# Side-chain swaps in a nanobody against Flavobacterium TonB

Target, the energy transducer TonB from Flavobacterium: MALQGNIAGDPKGNTNESTPSFISAIPPIPETPLTPGILEKSPEFPGGINAFIKIVSSRFQTPEIEESNTIKILVYFVVEPDGSITNISVPRSPGFDLDKEAIRVLKSIKTKWELGIYQGQAVRTQYSLPITIQIN

Starting nanobody (both chains numbered sequentially): EVQLVESGGGLVQTGGSLRLSCTASGSIGSVKYEGWYRQVPGTQYELVAGIWDDDDTDYEDSVKGRFTISRDNAKNTLYLQMNSLKPEDTGMYYCAGLWEGLDHMSWGQGTQVTVSS

Co-folded model of the target and the binder:
Amino acid sequence: MALQGNIAGDPKGNTNESTPSFISAIPPIPETPLTPGILEKSPEFPGGINAFIKIVSSRFQTPEIEESNTIKILVYFVVEPDGSITNISVPRSPGFDLDKEAIRVLKSIKTKWELGIYQGQAVRTQYSLPITIQIN
Amino acid sequence: EVQLVESGGGLVQTGGSLRLSCTASGSIGSVKYEGWYRQVPGTQYELVAGIWDDDDTDYEDSVKGRFTISRDNAKNTLYLQMNSLKPEDTGMYYCAGLWEGLDHMSWGQGTQVTVSS
């Protein structure tokens, strides 16, 4: 209990005692990451998703490929209430260990996301992000 | 902003077919990616099928050969043809995509697909 519950003999008590001391018992953040469609506020990267993709592209190292190519990767991750990303996966590898490189790069990005909000609480949010990287 | 509206869900028996449609409207630039996702309540959503701006497609392993994603750019409409439906395909199906000039993925409200045994 975070609240002092006391009634004094000087009773302005008034009018002000006593909202229940139970506000700290507000239900916990849902265990399953929520989809963006139901949030009051979606998680956002500072500068928007295009800023995030630009950082990914700048850090992405590819095997030596002699022809100009476009790399297309769909990534999943979870935006945590502390702004970090976790559970990074690539459901369909584009080959050449590029799935592992995508995971490495995303883990290297330490900038915190702005949080998803549901019912006034920061929540875990599942994110699916298609990324296109130009080589050369 | 892009608004996405799904339609075509419903109740169908095992072995049946449904065709989902998703119409995009609003300030539509060039599409980068769009796809269909599904979710059973209490689980994370998963990609069912996606299509890139060059028409390259992705399918989740369990739907390959049964589902076909397609689009009609003139109508700003994305389709998912679902054949040989199984009870495991039951879920809420969402259309989603990323358009040039927007700083976020856009999501529809979902359409329910229920496959009875």

All structures and outcomes here were predicted by computer from the modelled interface, and none was measured.

## 1. Tyr33Arg/Leu98Asn

The binder's Tyr33, in CDR1, lay against Leu74 and Pro130 on the target's strands, and Leu98, in CDR3, also touched Pro130. Swapping both was predicted to be severely damaging, so the starting nanobody remained the reference, the best design so far. Arg33 and Asn98 reached the same partners, but polar groups probably suited this hydrophobic patch poorly.

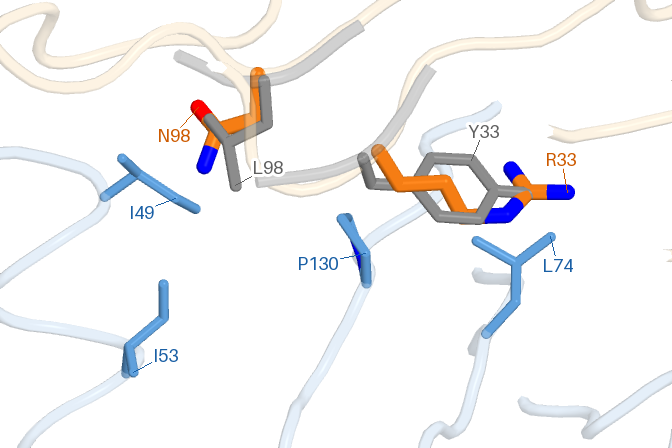
Tyr33Arg/Leu98Asn near the target's Leu74 and Pro130, with old side chains gray, new ones orange and target residues blue. These views use one predicted model apiece and draw its polar contacts as dashes; the text goes by what most predictions agree on, which may be fewer bonds.

## 2. Tyr33Phe

This swap removed only the hydroxyl from the ring that touched the target's Leu74 and Pro130. The design was more likely to bind, by the model, and became the reference. Phe33 kept Pro130 but lost Leu74, so the gain may have come from taking a polar group off a nonpolar surface.

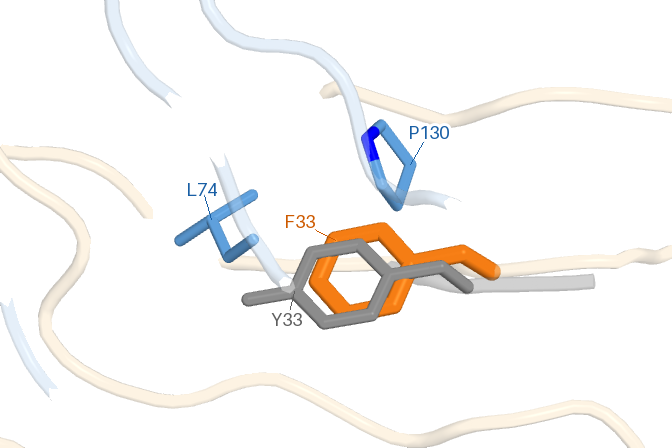
Tyr33Phe beside the target's Leu74 and Pro130.

## 3. Leu102Gly/Asp103Tyr

In CDR3, Leu102 hydrogen-bonded through its backbone to the target's Asn50, while Asp103 touched Gly48 and made a backbone-to-backbone bond with Ile49. The pair was computed to be favorable and was carried forward.

Gly102 only grazed the target. Tyr103 kept the Ile49 bond, spread over the loop residues Glu44, Gly47 and Gly48, and hydrogen-bonded to the glycines' backbone. The binder's His104 also gained contact with Glu44. Removing a negative charge near Glu44 may have helped, though neither swap was tested alone.

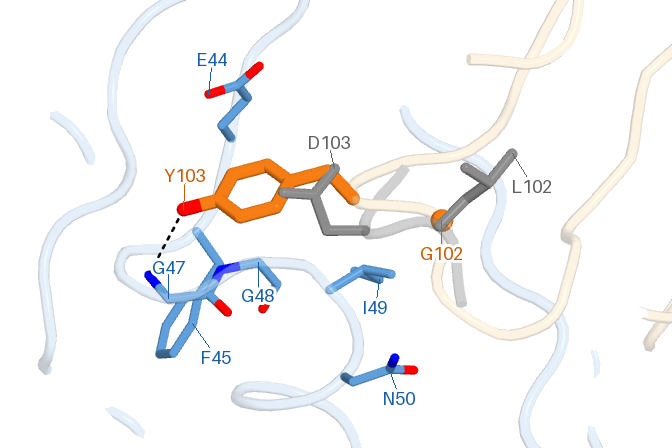
Leu102Gly/Asp103Tyr by the target's Glu44, Gly47, Gly48, Ile49 and Asn50.

## 4. Gly101Ala/Tyr103Asn

The binder's Gly101 brushed the target's Asn50, and Tyr103 covered the loop from Glu44 to Gly48. These swaps were predicted to be tolerated, leaving the reference unchanged. Ala101 had no lasting contact, and Asn103 kept just Gly48 and the Ile49 backbone bond. The ring's extra reach was apparently dispensable.

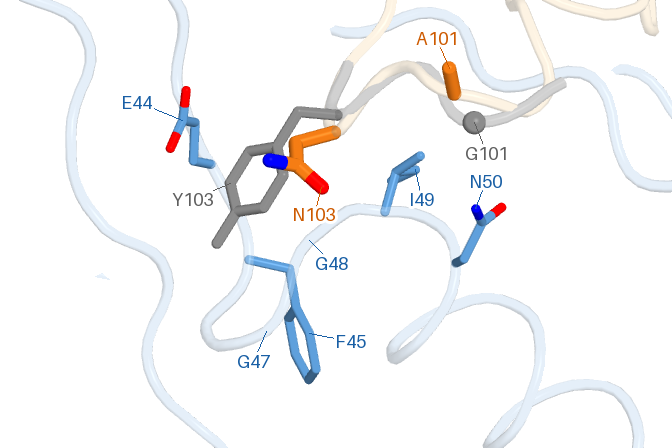
Gly101Ala/Tyr103Asn near the target's Glu44, Gly48, Ile49 and Asn50.

## 5. Phe33Tyr/Leu98Asn

Phe33 and Leu98 both rested on the target's Pro130. With these swaps, the nanobody was far less likely to bind, by the model, and they were dropped. Both new residues touched Pro130 and Tyr33 regained Leu74, but the pose shifted and the framework's Gln44 and Tyr45 lost some contacts. Restoring the hydroxyl undid an earlier gain, but Asn98, shared with design 1, was the likelier source of so large a loss.

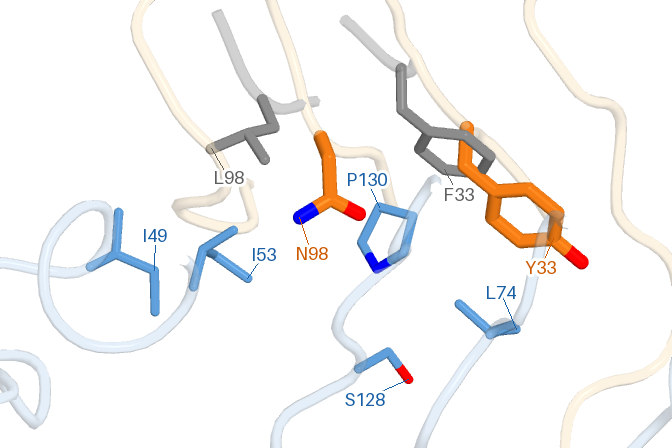
Phe33Tyr/Leu98Asn around the target's Leu74 and Pro130.

## 6. Gly102Ser/Met105Val

In CDR3, Gly102 skimmed the target's Ile49 and Asn50, while Met105 lay across Tyr127 and Pro130. The pair was expected to make little difference and was not kept. Ser102 stayed peripheral, and the shorter Val105 reached only Tyr127, suggesting that methionine's contact with Pro130 was not essential.

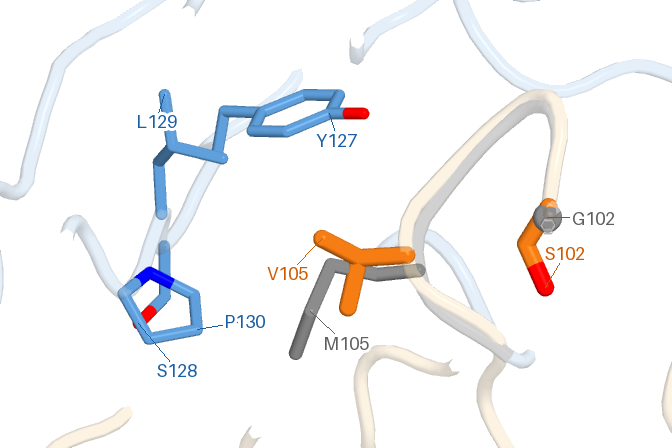
Gly102Ser/Met105Val, with the target's Tyr127 and Pro130.

## 7. Tyr59Arg

Tyr59, in CDR2, hydrogen-bonded through its backbone to Arg92 in a target loop. Arginine was predicted to be tolerated, and the reference stood. Arg59 made only glancing contact with Arg92, so that bond probably mattered little.

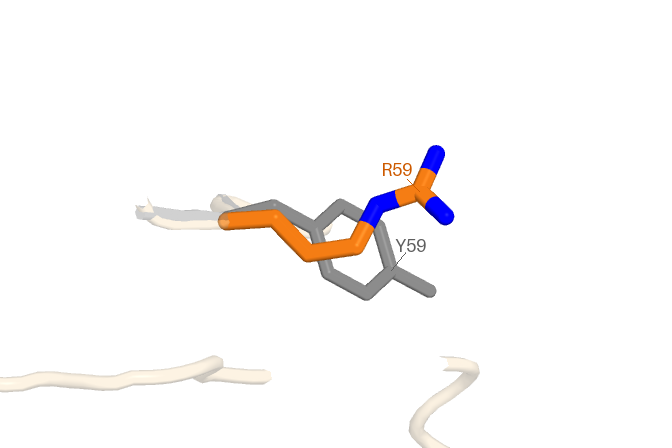
Tyr59Arg, with no target residue close enough to be drawn.

## 8. Asp56Tyr/Leu98Val

Asp56, in CDR2, formed a salt bridge with the target's Lys72, and Leu98 touched Pro130. This combination was expected to hurt and was discarded. Tyr56 leaned against Lys72 without a charge to pair with it, and Val98 still met Pro130. Elsewhere, the binder's Tyr37 and Tyr45 lost Tyr76, and Trp52 lost Ile131. Either the missing bridge or valine's shorter, branched shape could have been responsible.

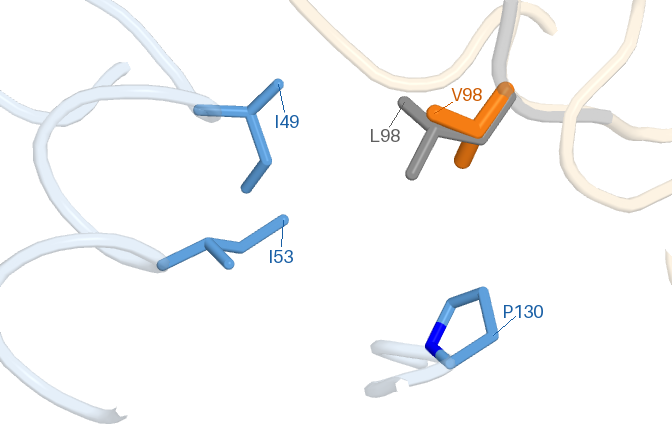
Leu98Val near the target's Ile49, Ile53 and Pro130.

## 9. Asp56Glu/Tyr59Asn

Asp56 paired with the target's Lys72, and Tyr59's backbone bonded to Arg92. The swaps were computed to be neutral and were not adopted. Both interactions survived, plausibly because glutamate kept the charge and a backbone bond needs no particular side chain.

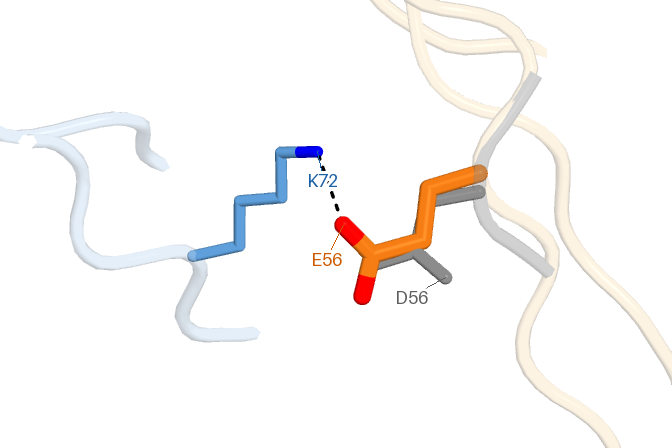
Asp56Glu beside the target's Lys72.

## 10. Asp58Asn/Gly101Ser

Asp58, in CDR2, only grazed the target's Arg92, as Gly101 did Asn50. By the model, this design was about as likely to bind as the reference, which stayed. Neither new residue held a contact, although the backbone of the binder's Glu100 gained a hydrogen bond to Asn50. Both positions appeared marginal.

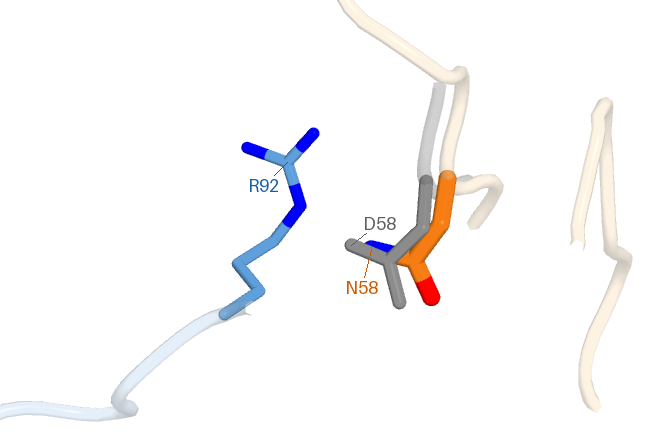
Asp58Asn near the target's Arg92.

## 11. Tyr59Ser/Tyr103Leu

These swaps replaced the tyrosine bonded to the target's Arg92 and the one covering Glu44, Gly47 and Gly48. They were predicted to be tolerated, with no gain to carry forward. Ser59 hardly reached Arg92, and Leu103 retained only the Ile49 backbone bond, which may be what counted most at that position.

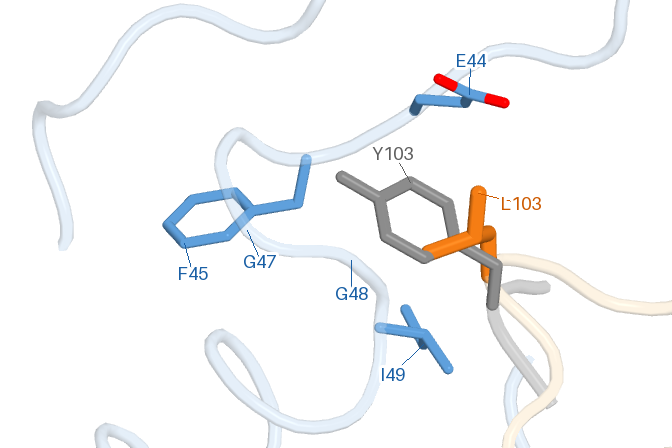
Tyr103Leu by the target's Glu44, Gly47, Gly48 and Ile49.

## 12. Leu98Tyr/Tyr103Ser

Leu98 sat on the target's Pro130, and Tyr103 on the loop around Gly47. The pair was computed to be unfavorable and was set aside. Tyr98 added contacts with the helix residues Ile49 and Ile53, while Ser103 kept the Ile49 bond and, like His104, hydrogen-bonded to Glu44. These new contacts did not explain the loss. Since position 103 had accepted other residues, a bulky, hydroxyl-bearing ring at 98 was the stronger suspect.

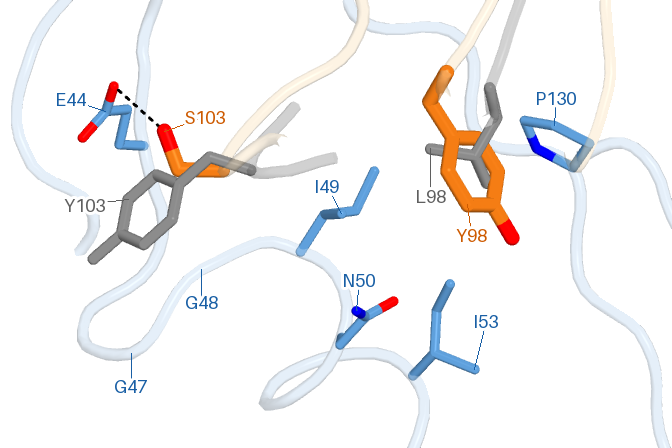
Leu98Tyr/Tyr103Ser among the target's Glu44, Ile49, Ile53 and Pro130.

## 13. Gly101His/Tyr103Met

Gly101 sat at the fringe of the target's Asn50, and Tyr103 spanned Glu44, Gly47 and Gly48. The swaps were expected neither to help nor to hurt, so the reference held. His101 found no stable partner, while Met103 kept Gly48 and the Ile49 bond. Position 101 probably had room to spare.

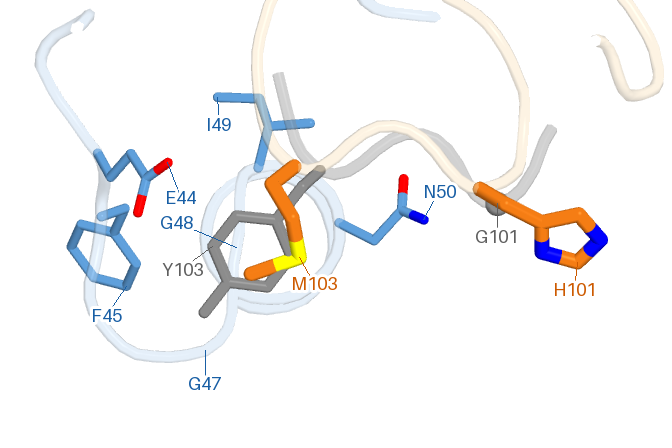
Gly101His/Tyr103Met near the target's Gly48, Ile49 and Asn50.

## 14. Tyr103Asn/His104Lys

The CDR3 neighbors Tyr103 and His104 both touched the target's Glu44. Replacing them was predicted to be tolerated but did not displace the reference. Asn103 behaved as in design 4, and Lys104 formed a salt bridge with Glu44. Such a bridge may gain little when water competes for both charges.

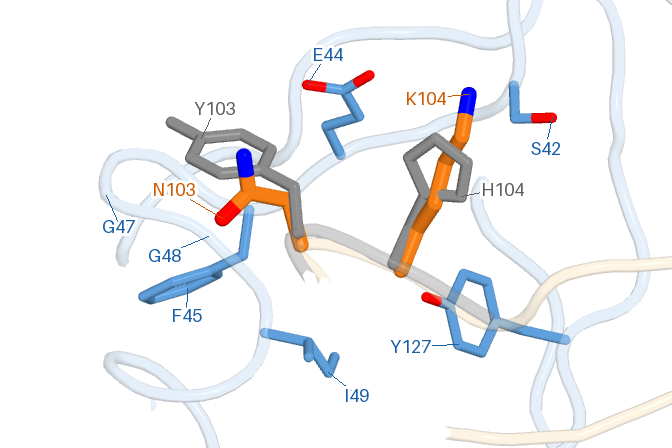
Tyr103Asn/His104Lys by the target's Glu44, Gly48 and Ile49.

## 15. Tyr103Phe

Tyr103 lay over the target's loop and hydrogen-bonded to the backbone of Gly47 and Gly48. Removing its hydroxyl was computed to be neutral, and tyrosine stayed. Phe103 kept the ring contacts and the Ile49 bond but lost the bonds to the glycines, which evidently contributed little.

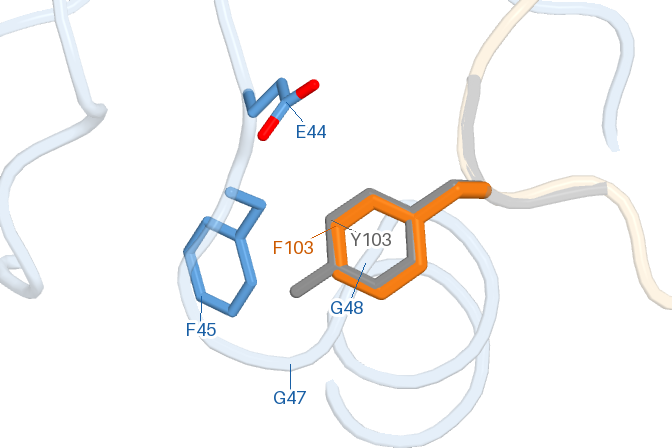
Tyr103Phe over the target's Glu44, Gly47 and Gly48.

## 16. Trp52Phe/His104Ala

Trp52, in CDR2, covered the target's Lys72, Pro130 and Ile131, and His104 touched Glu44. This design was predicted to be damaging and was not kept. Phe52 no longer reached Ile131, and Ala104 only brushed Ile49 and Tyr127. The binder's Leu98 also lost Pro130, while Tyr37 and Tyr45 lost Tyr76. Smaller side chains probably loosened the fit, though their separate shares were unknown.

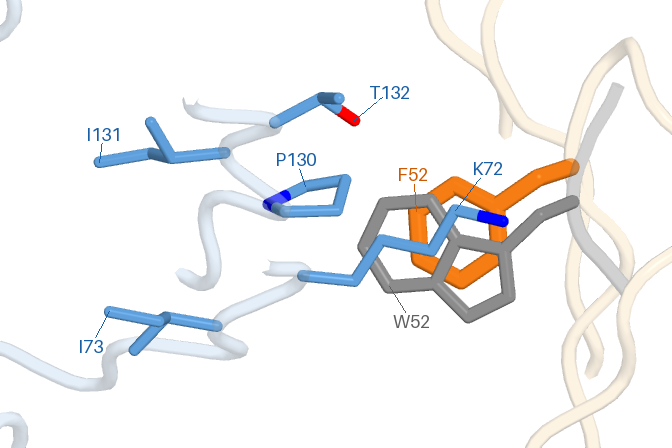
Trp52Phe against the target's Lys72, Pro130 and Ile131.

## 17. Glu100Asp/His104Asn

Glu100, in CDR3, had no consistent target contact, while His104 rested against Glu44. The pair was predicted to be advantageous and became the reference. Asp100 still had no partner, but Asn104 lay against the target's Tyr127 and hydrogen-bonded both to it and to the backbone of Pro43. This link between a loop and a strand was a plausible cause, although an indirect effect of Asp100 could not be excluded.

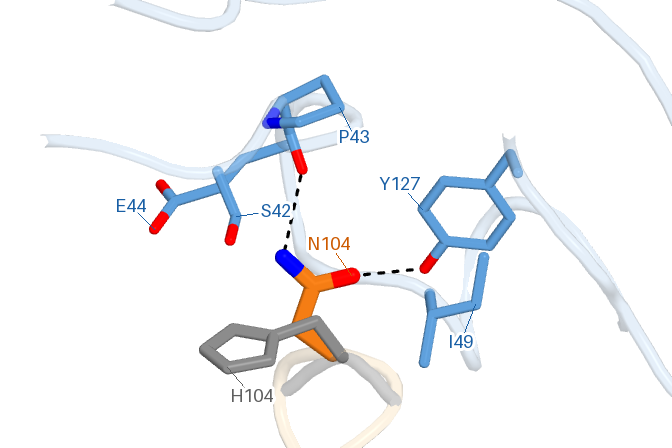
His104Asn among the target's Pro43, Glu44 and Tyr127.

## 18. Asp56Trp

Asp56 still formed its salt bridge with the target's Lys72. Tryptophan was predicted to be tolerated, and the reference was retained. Trp56 lay along the lysine instead, so the bridge appeared replaceable. That pointed toward Val98 as the likelier problem in design 8.

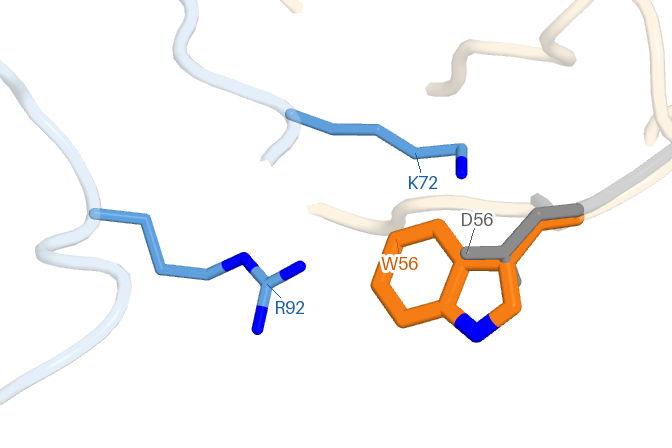
Asp56Trp near the target's Lys72 and Arg92.

## What this target wants from a binder

The best design came from design 17 and carried Tyr33Phe/Glu100Asp/Leu102Gly/Asp103Tyr/His104Asn. By the model, it was far more likely to bind than the starting nanobody, and its interface was predicted with confidence.

Final nanobody: EVQLVESGGGLVQTGGSLRLSCTASGSIGSVKFEGWYRQVPGTQYELVAGIWDDDDTDYEDSVKGRFTISRDNAKNTLYLQMNSLKPEDTGMYYCAGLWDGGYNMSWGQGTQVTVSS

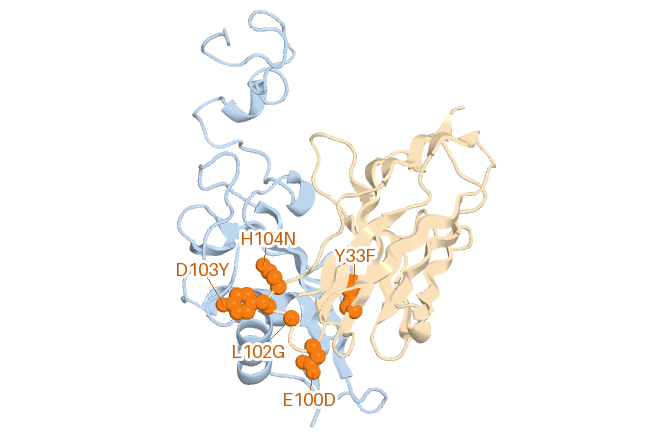
The final complex, with the target pale blue, the binder pale orange and side chains that differ from the start as orange spheres.

The predictions favored hydrophobic cover around the target's Pro130, supplied by the binder's Phe33, Trp52 and Leu98. Every design that replaced Leu98 fared worse, most sharply with asparagine, though each carried another swap. Polar groups at 33 and 98 and a smaller ring at 52 looked best avoided.

In CDR3, the predictions favored a small residue at 102, an uncharged one at 103 with its backbone bonded to the target's Ile49, and asparagine at 104 linking Pro43 and Tyr127, all inferred from paired swaps. Positions 56, 58, 59 and 101 were permissive, and an added salt bridge to Glu44 brought no predicted gain.

The binder's framework residues Tyr37, Gln44, Tyr45, Leu47 and Trp107 carried much of the remaining modelled interface, including hydrogen bonds to the target's Tyr76, Gln126 and Ser128, while Asp54 in CDR2 paired with Lys72. None of these was swapped, so their requirements remained untested.